Student: What surface of the target does this nanobody cover?

Tutor: The target is ATP-dependent Clp protease adapter protein ClpS 1. The binder lies across several strands, an adjoining helix and nearby loops, a surface that mixes hydrophobic and charged side chains.

Student: Here is the target sequence: MNDAVTKPKTRTKTKVERPKLHKVILINDDYTPREFVTMILKAEFRMTEDQAYKVMITAHKLGACVVAVFTRDVAETKATRATDAGRAKGYPLLFTTEPEE

And here is the starting binder: QLQLVESGGGLVQAGGSMRLSCAASGTISSMIMGWHRQAPGKQRELVARIYRGYIKYDDSVKGRFTISRDNTKNTVYLQMNSLKVEDTAVYYCAAVSLSFSGGGVVYSAYWGQGTQVTVSS

Here is the predicted structure of the unmutated complex.
């Protein structure tokens, strides 16, 4: 998905308030099976198998990995859905968000 | 470029304690911070890492070492207790910035120059 441009919220002559983008971040844990992590990355974030594997391995190595960038409401919704999918299986899988710098 | 400066190393007797500090030249609140160590003739290994409140320790130090961070001071700490001769190494602070640009994940990694910890029996 392109990070570009939604319609401006209001018309102004000088400054337009633009929604800050937010990162969705996968937090590593030692309990969620790798195959489940990659399945969620593919299903919720539309990754290929290779992309999902790289994100999963990066989170394992570094403790966290950026998954995607969206507007705040979309990022929060997708992070919550992905987290809840793990919770439904009893896993401590966690996706969180933070503002993009 | 983010700069990291370790301090607090030195000589300590086995069973003793030591606190390492890593002062960063910029904001670390959104970064993955960590301590690594390298003993003579061995590969550098992760000791501990922290991202926000999420922490992992190497099994060899669990229960003895504590990583913490103070975002207002841009500083990361490693409290080392019950030190063993096997903990003798150069300890490095590391910071990783994760960002998303051009349709992909971009990593920037920063390392300090290290501080020597020597544990004598």
């Amino acid at each position: 998905m392109n990070d570009a441009v939604t319609k401006p919220k209001t018309r102004t002559k000088t400054k337009v308030e633009r929604p800050k983008l937010h990162k969705v971040i996968l937090i590593n844990d030692d309990y969620t099976p790798r195959e489940f992590v990659t399945m969620i990355l593919k299903a919720e974030f539309r990754m290929t198998e290779d992309q999902a594997y790289k994100v999963m391995i990066t989170a394992h190595k570094l403790g966290a990995c950026v998954v995607a960038v969206f507007t705040r409401d979309v990022a929060e919704t997708k992070a919550t859905r992905a987290t809840d999918a793990g919770r439904a299986k009893g896993y401590p899988l966690l996706f969180t968000t933070e503002p993009e710098e | 470029q983010l700069q990291l400066v370790e301090s607090g190393g030195g000589l300590v007797q086995a069973g003793g304690s030591m606190r390492l500090s890593c002062a960063a030249s910029g904001t670390i609140s959104s970064m993955i911070m960590g301590w690594h160590r390298q003993a003579p003739g061995k590969q550098r290994e992760l000791v501990a890492r922290i991202y926000r409140g999420y922490i992992k320790y190497d099994d060899s130090v669990k229960g003895r070492f504590t990583i913490s961070r103070d975002n207002t001071k841009n500083t990361v700490y490693l409290q080392m207790n019950s030190l063993k001769v096997e903990d003798t190494a150069v300890y490095y602070c590391a910071a990783v910035s994760l960002s998303f640009s051009g349709g992909g994940v971009v990593y920037s990694a920063y390392w300090g120059q290290g501080t020597q910890v020597t544990v004598s029996s």

How should I read the comparisons?

Tutor: Every structure and outcome comes from a computational prediction, and nothing is measured in a lab. Each trial is compared with the parent sequence, meaning the best design so far. Residues are numbered sequentially along each chain, not by an antibody scheme.

Student: The first trial is K56L, in CDR2. What happens?

Tutor: Predicted affinity falls sharply. The binder's Lys56 forms a salt bridge with Asp30 in a target loop, whereas the leucine variant has no reliable placement on the target. Leucine cannot pair with a carboxylate, which is the likely reason.

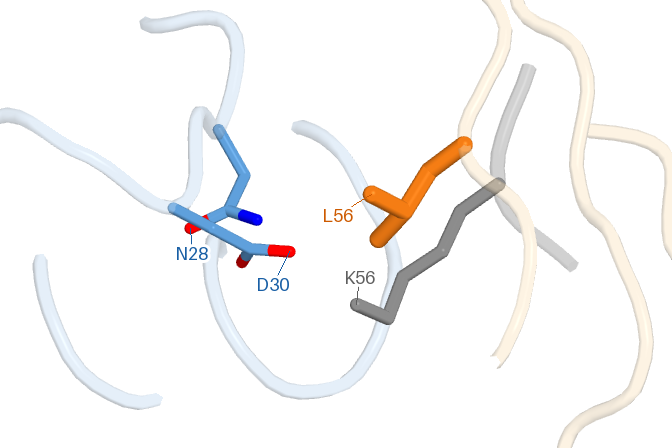
K56L near the target's Asn28 and Asp30, with the old side chain gray, the new one orange and target residues blue. These views use one predicted model apiece and draw its polar contacts as dashes; the description keeps to bonds found in a majority of the models.

Student: What about V105W, in CDR3?

Tutor: It is predicted to bind more weakly. Valine rests against the target's Cys65, and tryptophan reaches Val55, Val66 and Val67 as well. The wider contact does not explain the loss, though such a bulky ring may fit awkwardly.

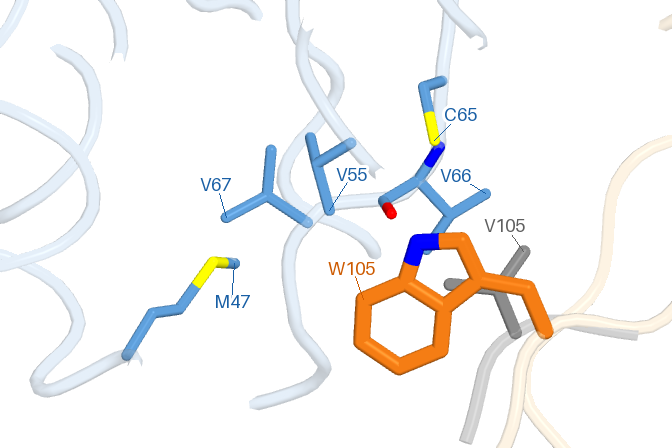
V105W beside the target's Val55, Cys65, Val66 and Val67.

Student: How does I32Y, in CDR1, fare?

Tutor: This substitution is predicted to diminish binding greatly. Isoleucine nestles against the target's Leu62 and Ala64; with tyrosine, the binder's position becomes uncertain. That spot probably has room for a compact hydrophobic group but not a long aromatic one.

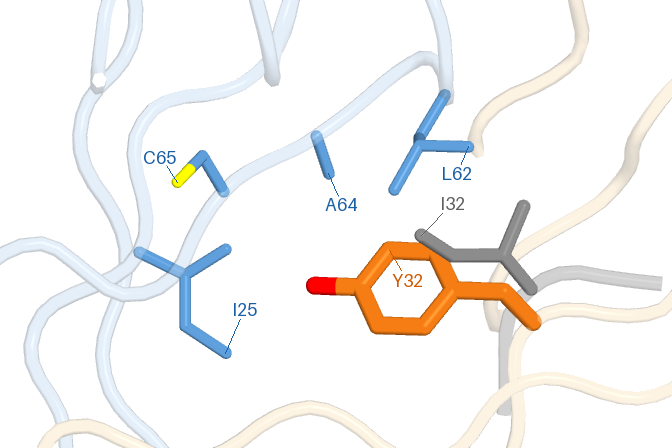
I32Y with the target's Ile25, Leu62, Ala64 and Cys65.

Student: And Y107F, in CDR3?

Tutor: Predicted affinity falls. Tyrosine lies against the target's Leu62, while phenylalanine keeps no consistent contact, so the hydroxyl may help position the ring. The binder's Arg52 gains a hydrogen bond to the target's Thr96, but that does not make up the difference.

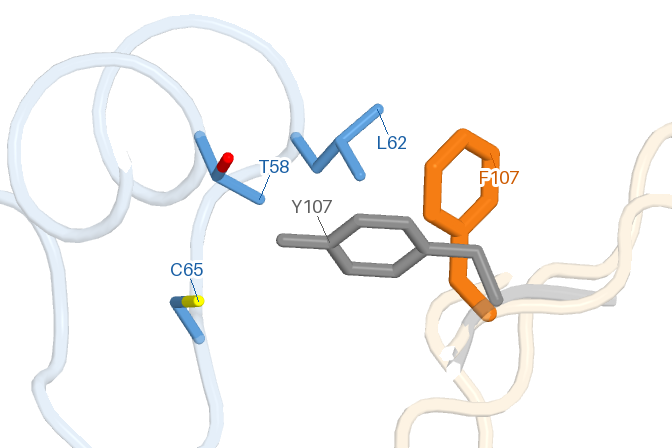
Y107F near the target's Thr58, Leu62 and Cys65.

Student: What does F100Y do in the same loop?

Tutor: It is predicted to boost binding, and it joins the parent sequence. Either ring lies along the target strand at Val66, Val67, Ala68 and Val69, so the contacts leave the gain unexplained. Perhaps a polar tip suits the edge of this hydrophobic patch.

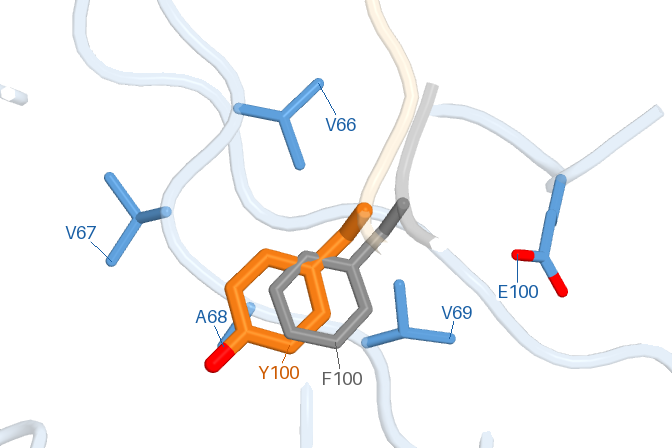
F100Y along the target's Val66, Val67, Ala68 and Val69.

Student: What follows from R49Y, G103R and V105L together?

Tutor: The variant is predicted to bind much more weakly. In the parent sequence, Arg49 of CDR2 meets the target's Leu62 and Gly63 and hydrogen-bonds to the Leu62 backbone. The binder's Gly103 grazes target Gln51, and its Val105 meets target Cys65. The variant finds no dependable pose. Losing the arginine's hydrogen bond could matter, but no substitution is isolated.

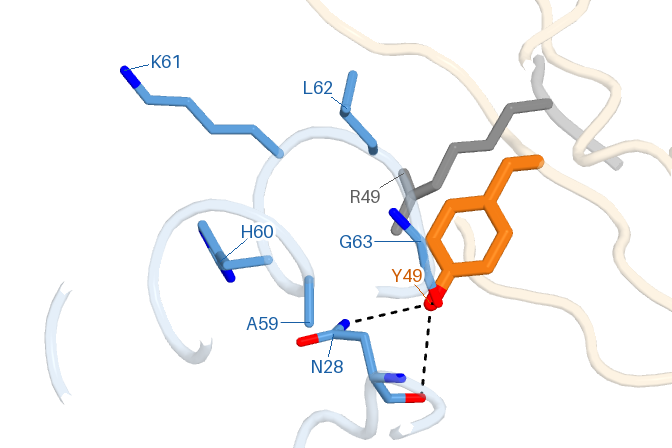
R49Y near the target's His60, Lys61, Leu62 and Gly63.

Student: How about Y54R, L98I and Y100F?

Tutor: Predicted affinity falls steeply. The binder's Tyr54 covers the target's Ile27 and Leu94, and its Leu98 contacts target Ala64, Cys65 and Val66, with a backbone hydrogen bond to Lys23. After the changes, no placement is trustworthy. Y100F undoes an earlier gain, while a charge on a hydrophobic patch and altered branching may add to the cost.

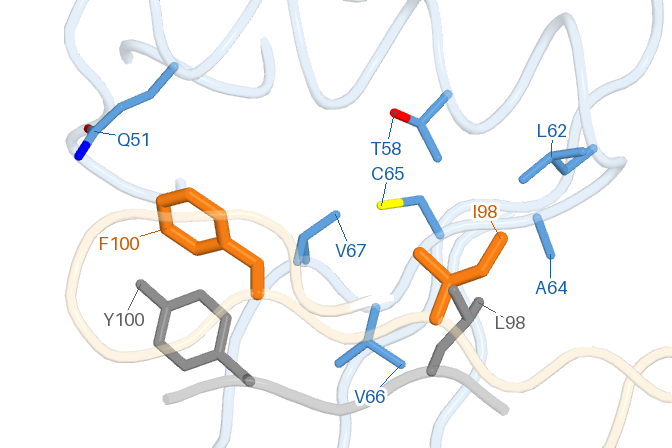
Y100F and L98I beside the target's Ala64, Cys65, Val66 and Val67.

Student: What is the result of S99L, in CDR3?

Tutor: This design is predicted to bind more tightly and becomes the parent sequence. Serine and leucine both only brush the target's Val66, and the binder's Leu98 loses its contact with target Cys65. The contacts offer no clear reason; an effect on loop shape is one possibility.

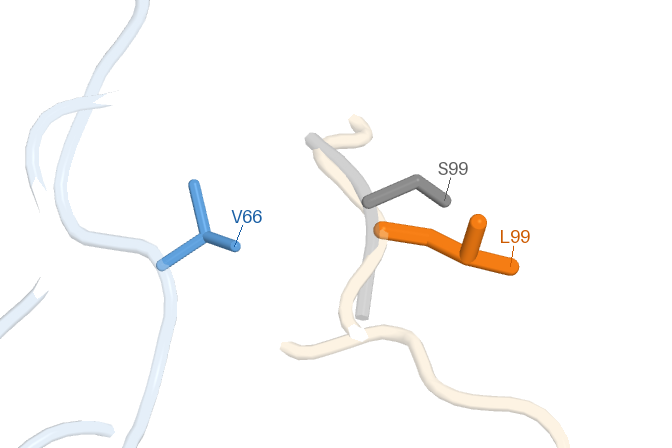
S99L next to the target's Val66.

Student: And V105P?

Tutor: Predicted affinity is about unchanged, so valine stays. In the current parent sequence, it touches Lys54, Val55 and Thr58 on the target helix, plus Cys65. Proline keeps only Cys65, and the binder's Val96 parts from target Leu62. Taken with the tryptophan result, this suggests that compactness matters more here than breadth of contact.

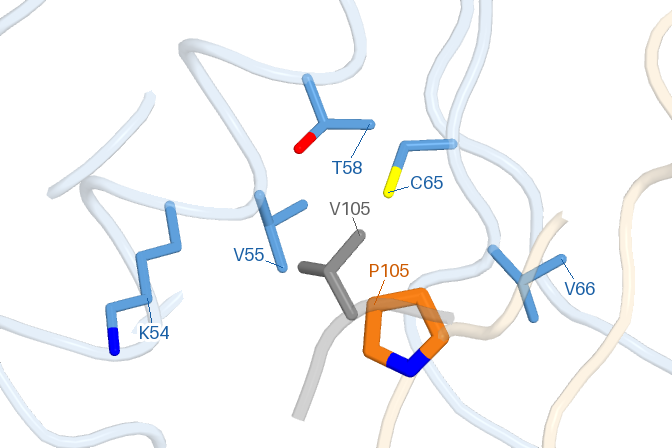
V105P with the target's Lys54, Val55, Thr58 and Cys65.

Student: What happens with Y51H, R52S and Y54F, all in CDR2?

Tutor: Together they are predicted to diminish binding severely. The binder's Tyr51 sits against the target's Ile25, Ile27 and Ala64 and hydrogen-bonds to Glu98. Its Arg52 forms a salt bridge with that glutamate and a hydrogen bond to the target's Thr97 backbone, while its Tyr54 covers target Ile27 and Leu94. The variant cannot be placed with confidence, perhaps because packing and charge pairing are disturbed at once.

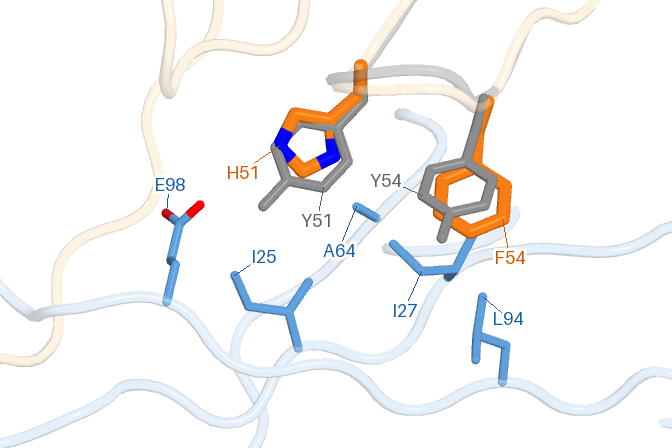
Y51H and Y54F, laid onto the earlier design's pose, near the target's Ile25, Ile27, Leu94 and Glu98.

Student: How does Y100M do?

Tutor: It is predicted to bind far more weakly. Methionine retains the target's Val66 and Val69 but gives up Val67 and Ala68. The binder's Val105 also loses target Val55, and its Tyr107 loses target Thr58. A broad, rigid ring probably steadies CDR3 better than a flexible chain does.

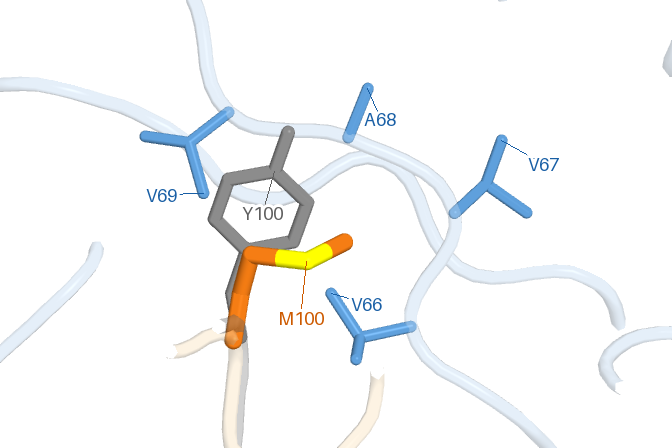
Y100M along the target's Val66, Val67, Ala68 and Val69.

Student: What about combining K56H, L99I and Y100L?

Tutor: There is a large fall in predicted affinity. Histidine only skims the target's Asp30, without lysine's salt bridge. Isoleucine loses the faint contact with target Val66, and the binder's Leu100 keeps target Val66 and Ala68 but not Val67 or Val69. The binder's Val105 also leaves target Lys54. The missing charge and ring echo earlier trials, although their shares cannot be separated.

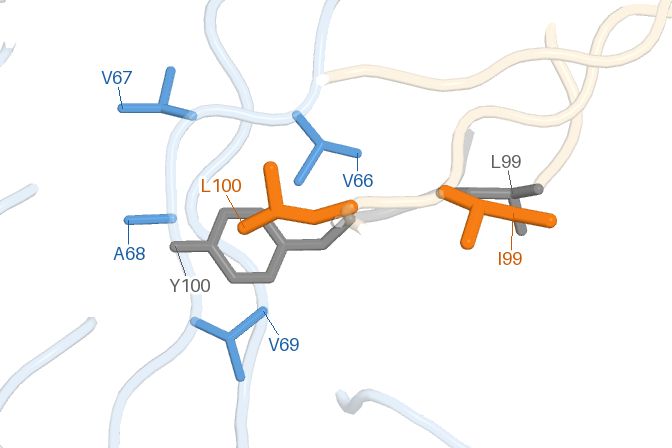
Y100L and L99I near the target's Val66, Val67, Ala68 and Val69.

Student: What does Y54H do?

Tutor: It is predicted to bind about as tightly, and the parent sequence keeps tyrosine. Histidine still meets the target's Ile27 but not Leu94, and the binder's Val96 loses target Leu62. A smaller ring seems sufficient here.

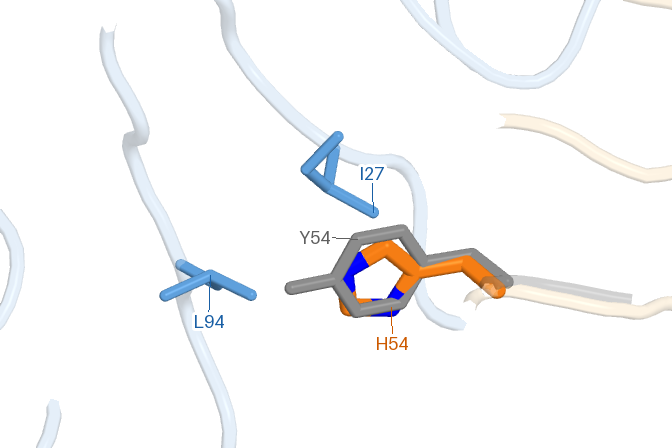
Y54H beside the target's Ile27 and Leu94.

Student: And I32V, R49L and Y51P together?

Tutor: Predicted affinity falls a long way. The original residues together cover the target's Ile25, Ile27, Leu62, Gly63 and Ala64, with hydrogen bonds to Glu98 and the Leu62 backbone. The variant has no convincing bound arrangement. Its side chains cannot supply those bonds, and proline may distort CDR2, but the individual effects are unknown.

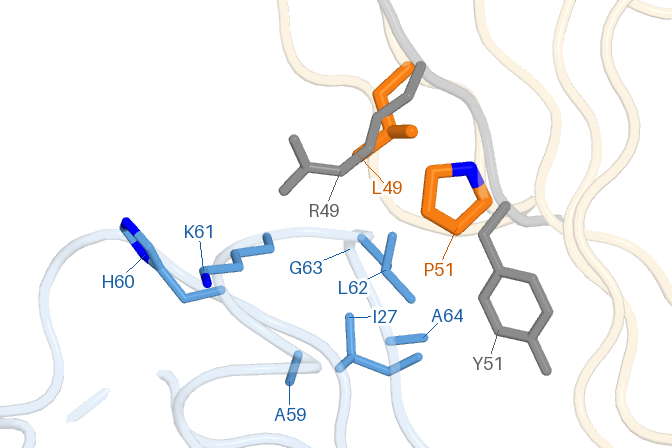
R49L and Y51P, laid onto the earlier design's pose, near the target's Ile27, Leu62, Gly63 and Ala64.

Student: How does Y51F compare?

Tutor: Predicted binding holds roughly level, and the substitution is not carried forward. Phenylalanine preserves the contacts with the target's Ile25, Ile27 and Ala64 but drops the hydrogen bond to Glu98. The hydroxyl appears dispensable, though a new hydrogen bond from the binder's Arg52 to target Thr96 may compensate.

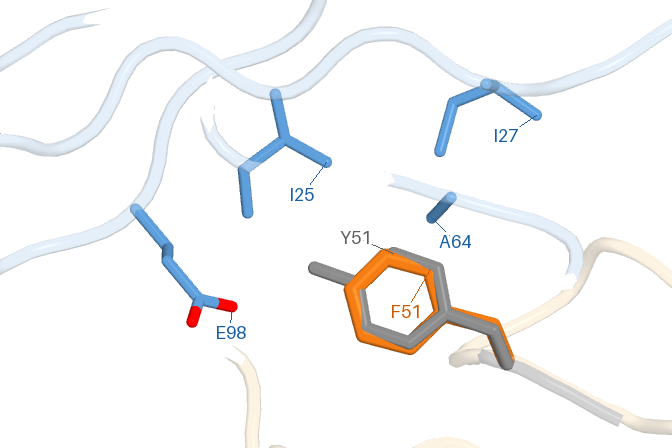
Y51F with the target's Ile25, Ile27, Ala64 and Glu98.

Student: What comes of S30R, G53E and G104E?

Tutor: Predicted affinity rises, and all three enter the parent sequence. In CDR1, Ser30 hardly reaches the target's Glu98, whereas arginine lies against Glu98 and Pro99 and hydrogen-bonds to the backbone of Pro99 and Glu101. Binder positions 53 and 104 make no stable contact before or after, and the binder's Arg52 gains a hydrogen bond to target Thr96. A long, positive side chain plausibly suits this acidic end of the target, but the gain belongs to the group.

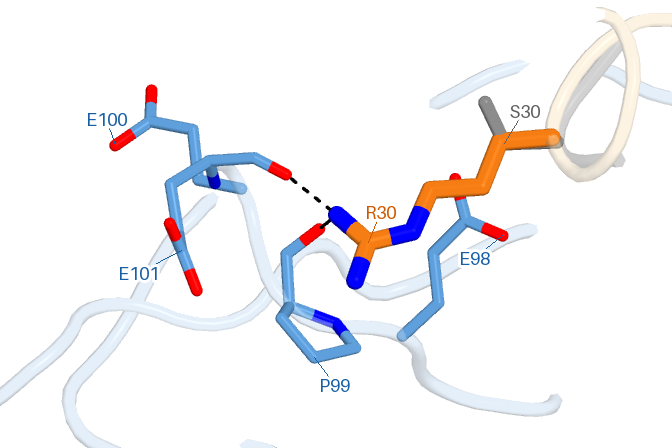
S30R near the target's Glu98, Pro99, Glu100 and Glu101.

Student: What about R30N?

Tutor: That is predicted to diminish binding. Asparagine still touches the target's Glu98 but loses Pro99 and the backbone hydrogen bonds. Because the binder's new glutamates remain, this trial supports a contribution from arginine itself, probably through reach and charge.

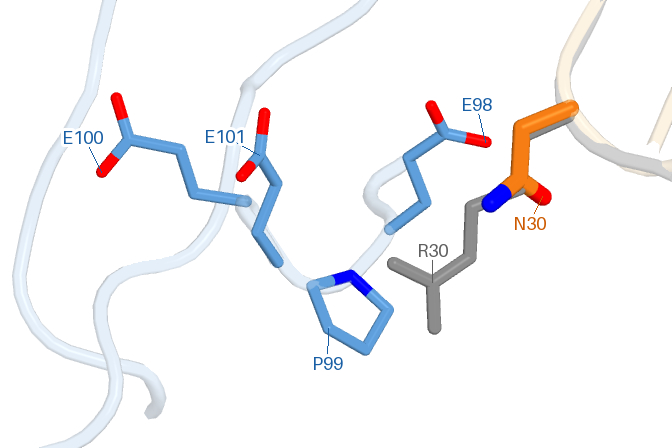
R30N beside the target's Glu98, Pro99, Glu100 and Glu101.

Student: And Y51N?

Tutor: The design is predicted to bind much more weakly. Tyrosine's fit against the target's Ile25, Ile27 and Ala64 gives way to an uncertain pose for the whole binder. Since phenylalanine is tolerated and small, polar asparagine is not, the hydrophobic ring looks like the important feature.

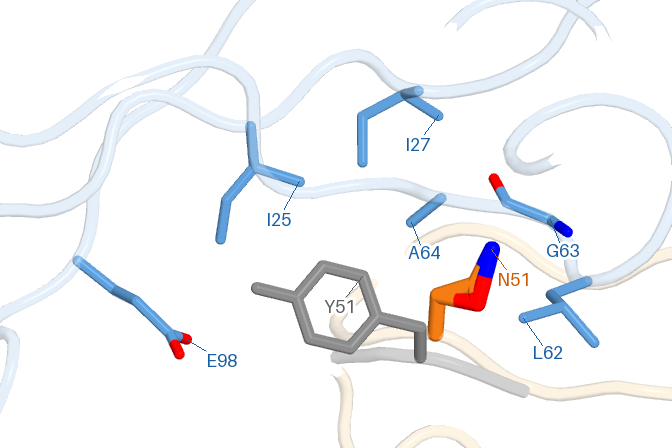
Y51N, laid onto the earlier design's pose, near the target's Ile25, Ile27, Ala64 and Glu98.

Student: How do R30S, L99G and G102D fare together?

Tutor: Predicted affinity falls. Serine trades arginine's hydrogen bonds for a glancing contact with the target's Glu98. Glycine, like leucine, just brushes target Val66, and binder position 102 has no lasting contact either way. The binder's Leu98 also loses target Ile25, and its Val105 loses target Lys54 and Val55. Removing arginine probably contributes, and a looser CDR3 may too.

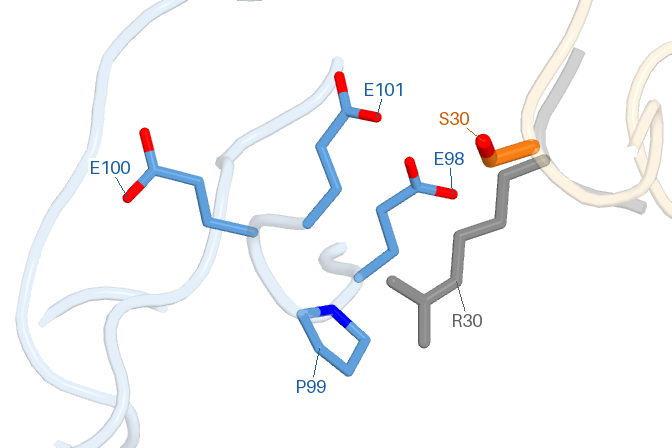
R30S with the target's Glu98, Pro99, Glu100 and Glu101.

Student: Which design is best overall?

Tutor: The one carrying S30R, G53E, S99L, F100Y and G104E. It is predicted to bind far more tightly than the starting binder, with a confidently modelled interface. Its sequence is: QLQLVESGGGLVQAGGSMRLSCAASGTISRMIMGWHRQAPGKQRELVARIYREYIKYDDSVKGRFTISRDNTKNTVYLQMNSLKVEDTAVYYCAAVSLLYSGGEVVYSAYWGQGTQVTVSS

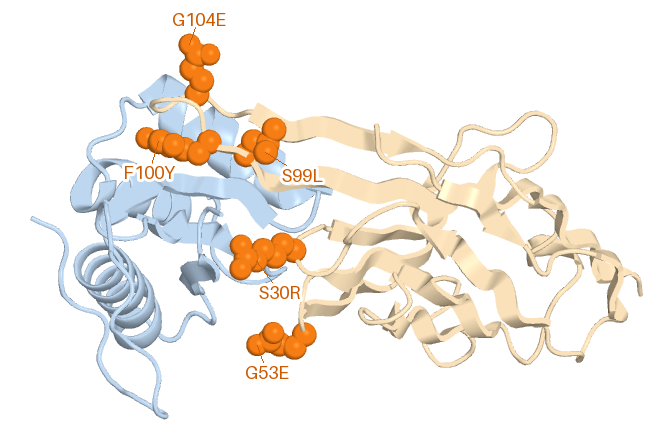
The whole final complex, with the target pale blue, the binder pale orange and side chains that differ from the start as orange spheres.

Student: So what does this target want from a binder?

Tutor: The predictions favor aromatic rings over the target's hydrophobic strands: tyrosine or phenylalanine at binder position 51, and preferably tyrosine at 100. Binder position 54 accepts tyrosine or histidine. Around the target's Leu62, they favor keeping the binder's Ile32 and Tyr107. The binder's Arg49, Arg52 and Leu98 also make hydrogen bonds across the interface, though none is changed alone.

Positive side chains are favored opposite the acidic spots, with the binder's Lys56 facing target Asp30 and its Arg30 reaching the target's Glu98 to Glu101. Leucine is preferred to serine at binder position 99, despite little direct contact.

In the binder, the predictions argue against bulky aromatics at 32 and 105, removing the charge at 56, shortening Arg30, dropping the hydroxyl at 107, and giving up the ring at 51 or 100.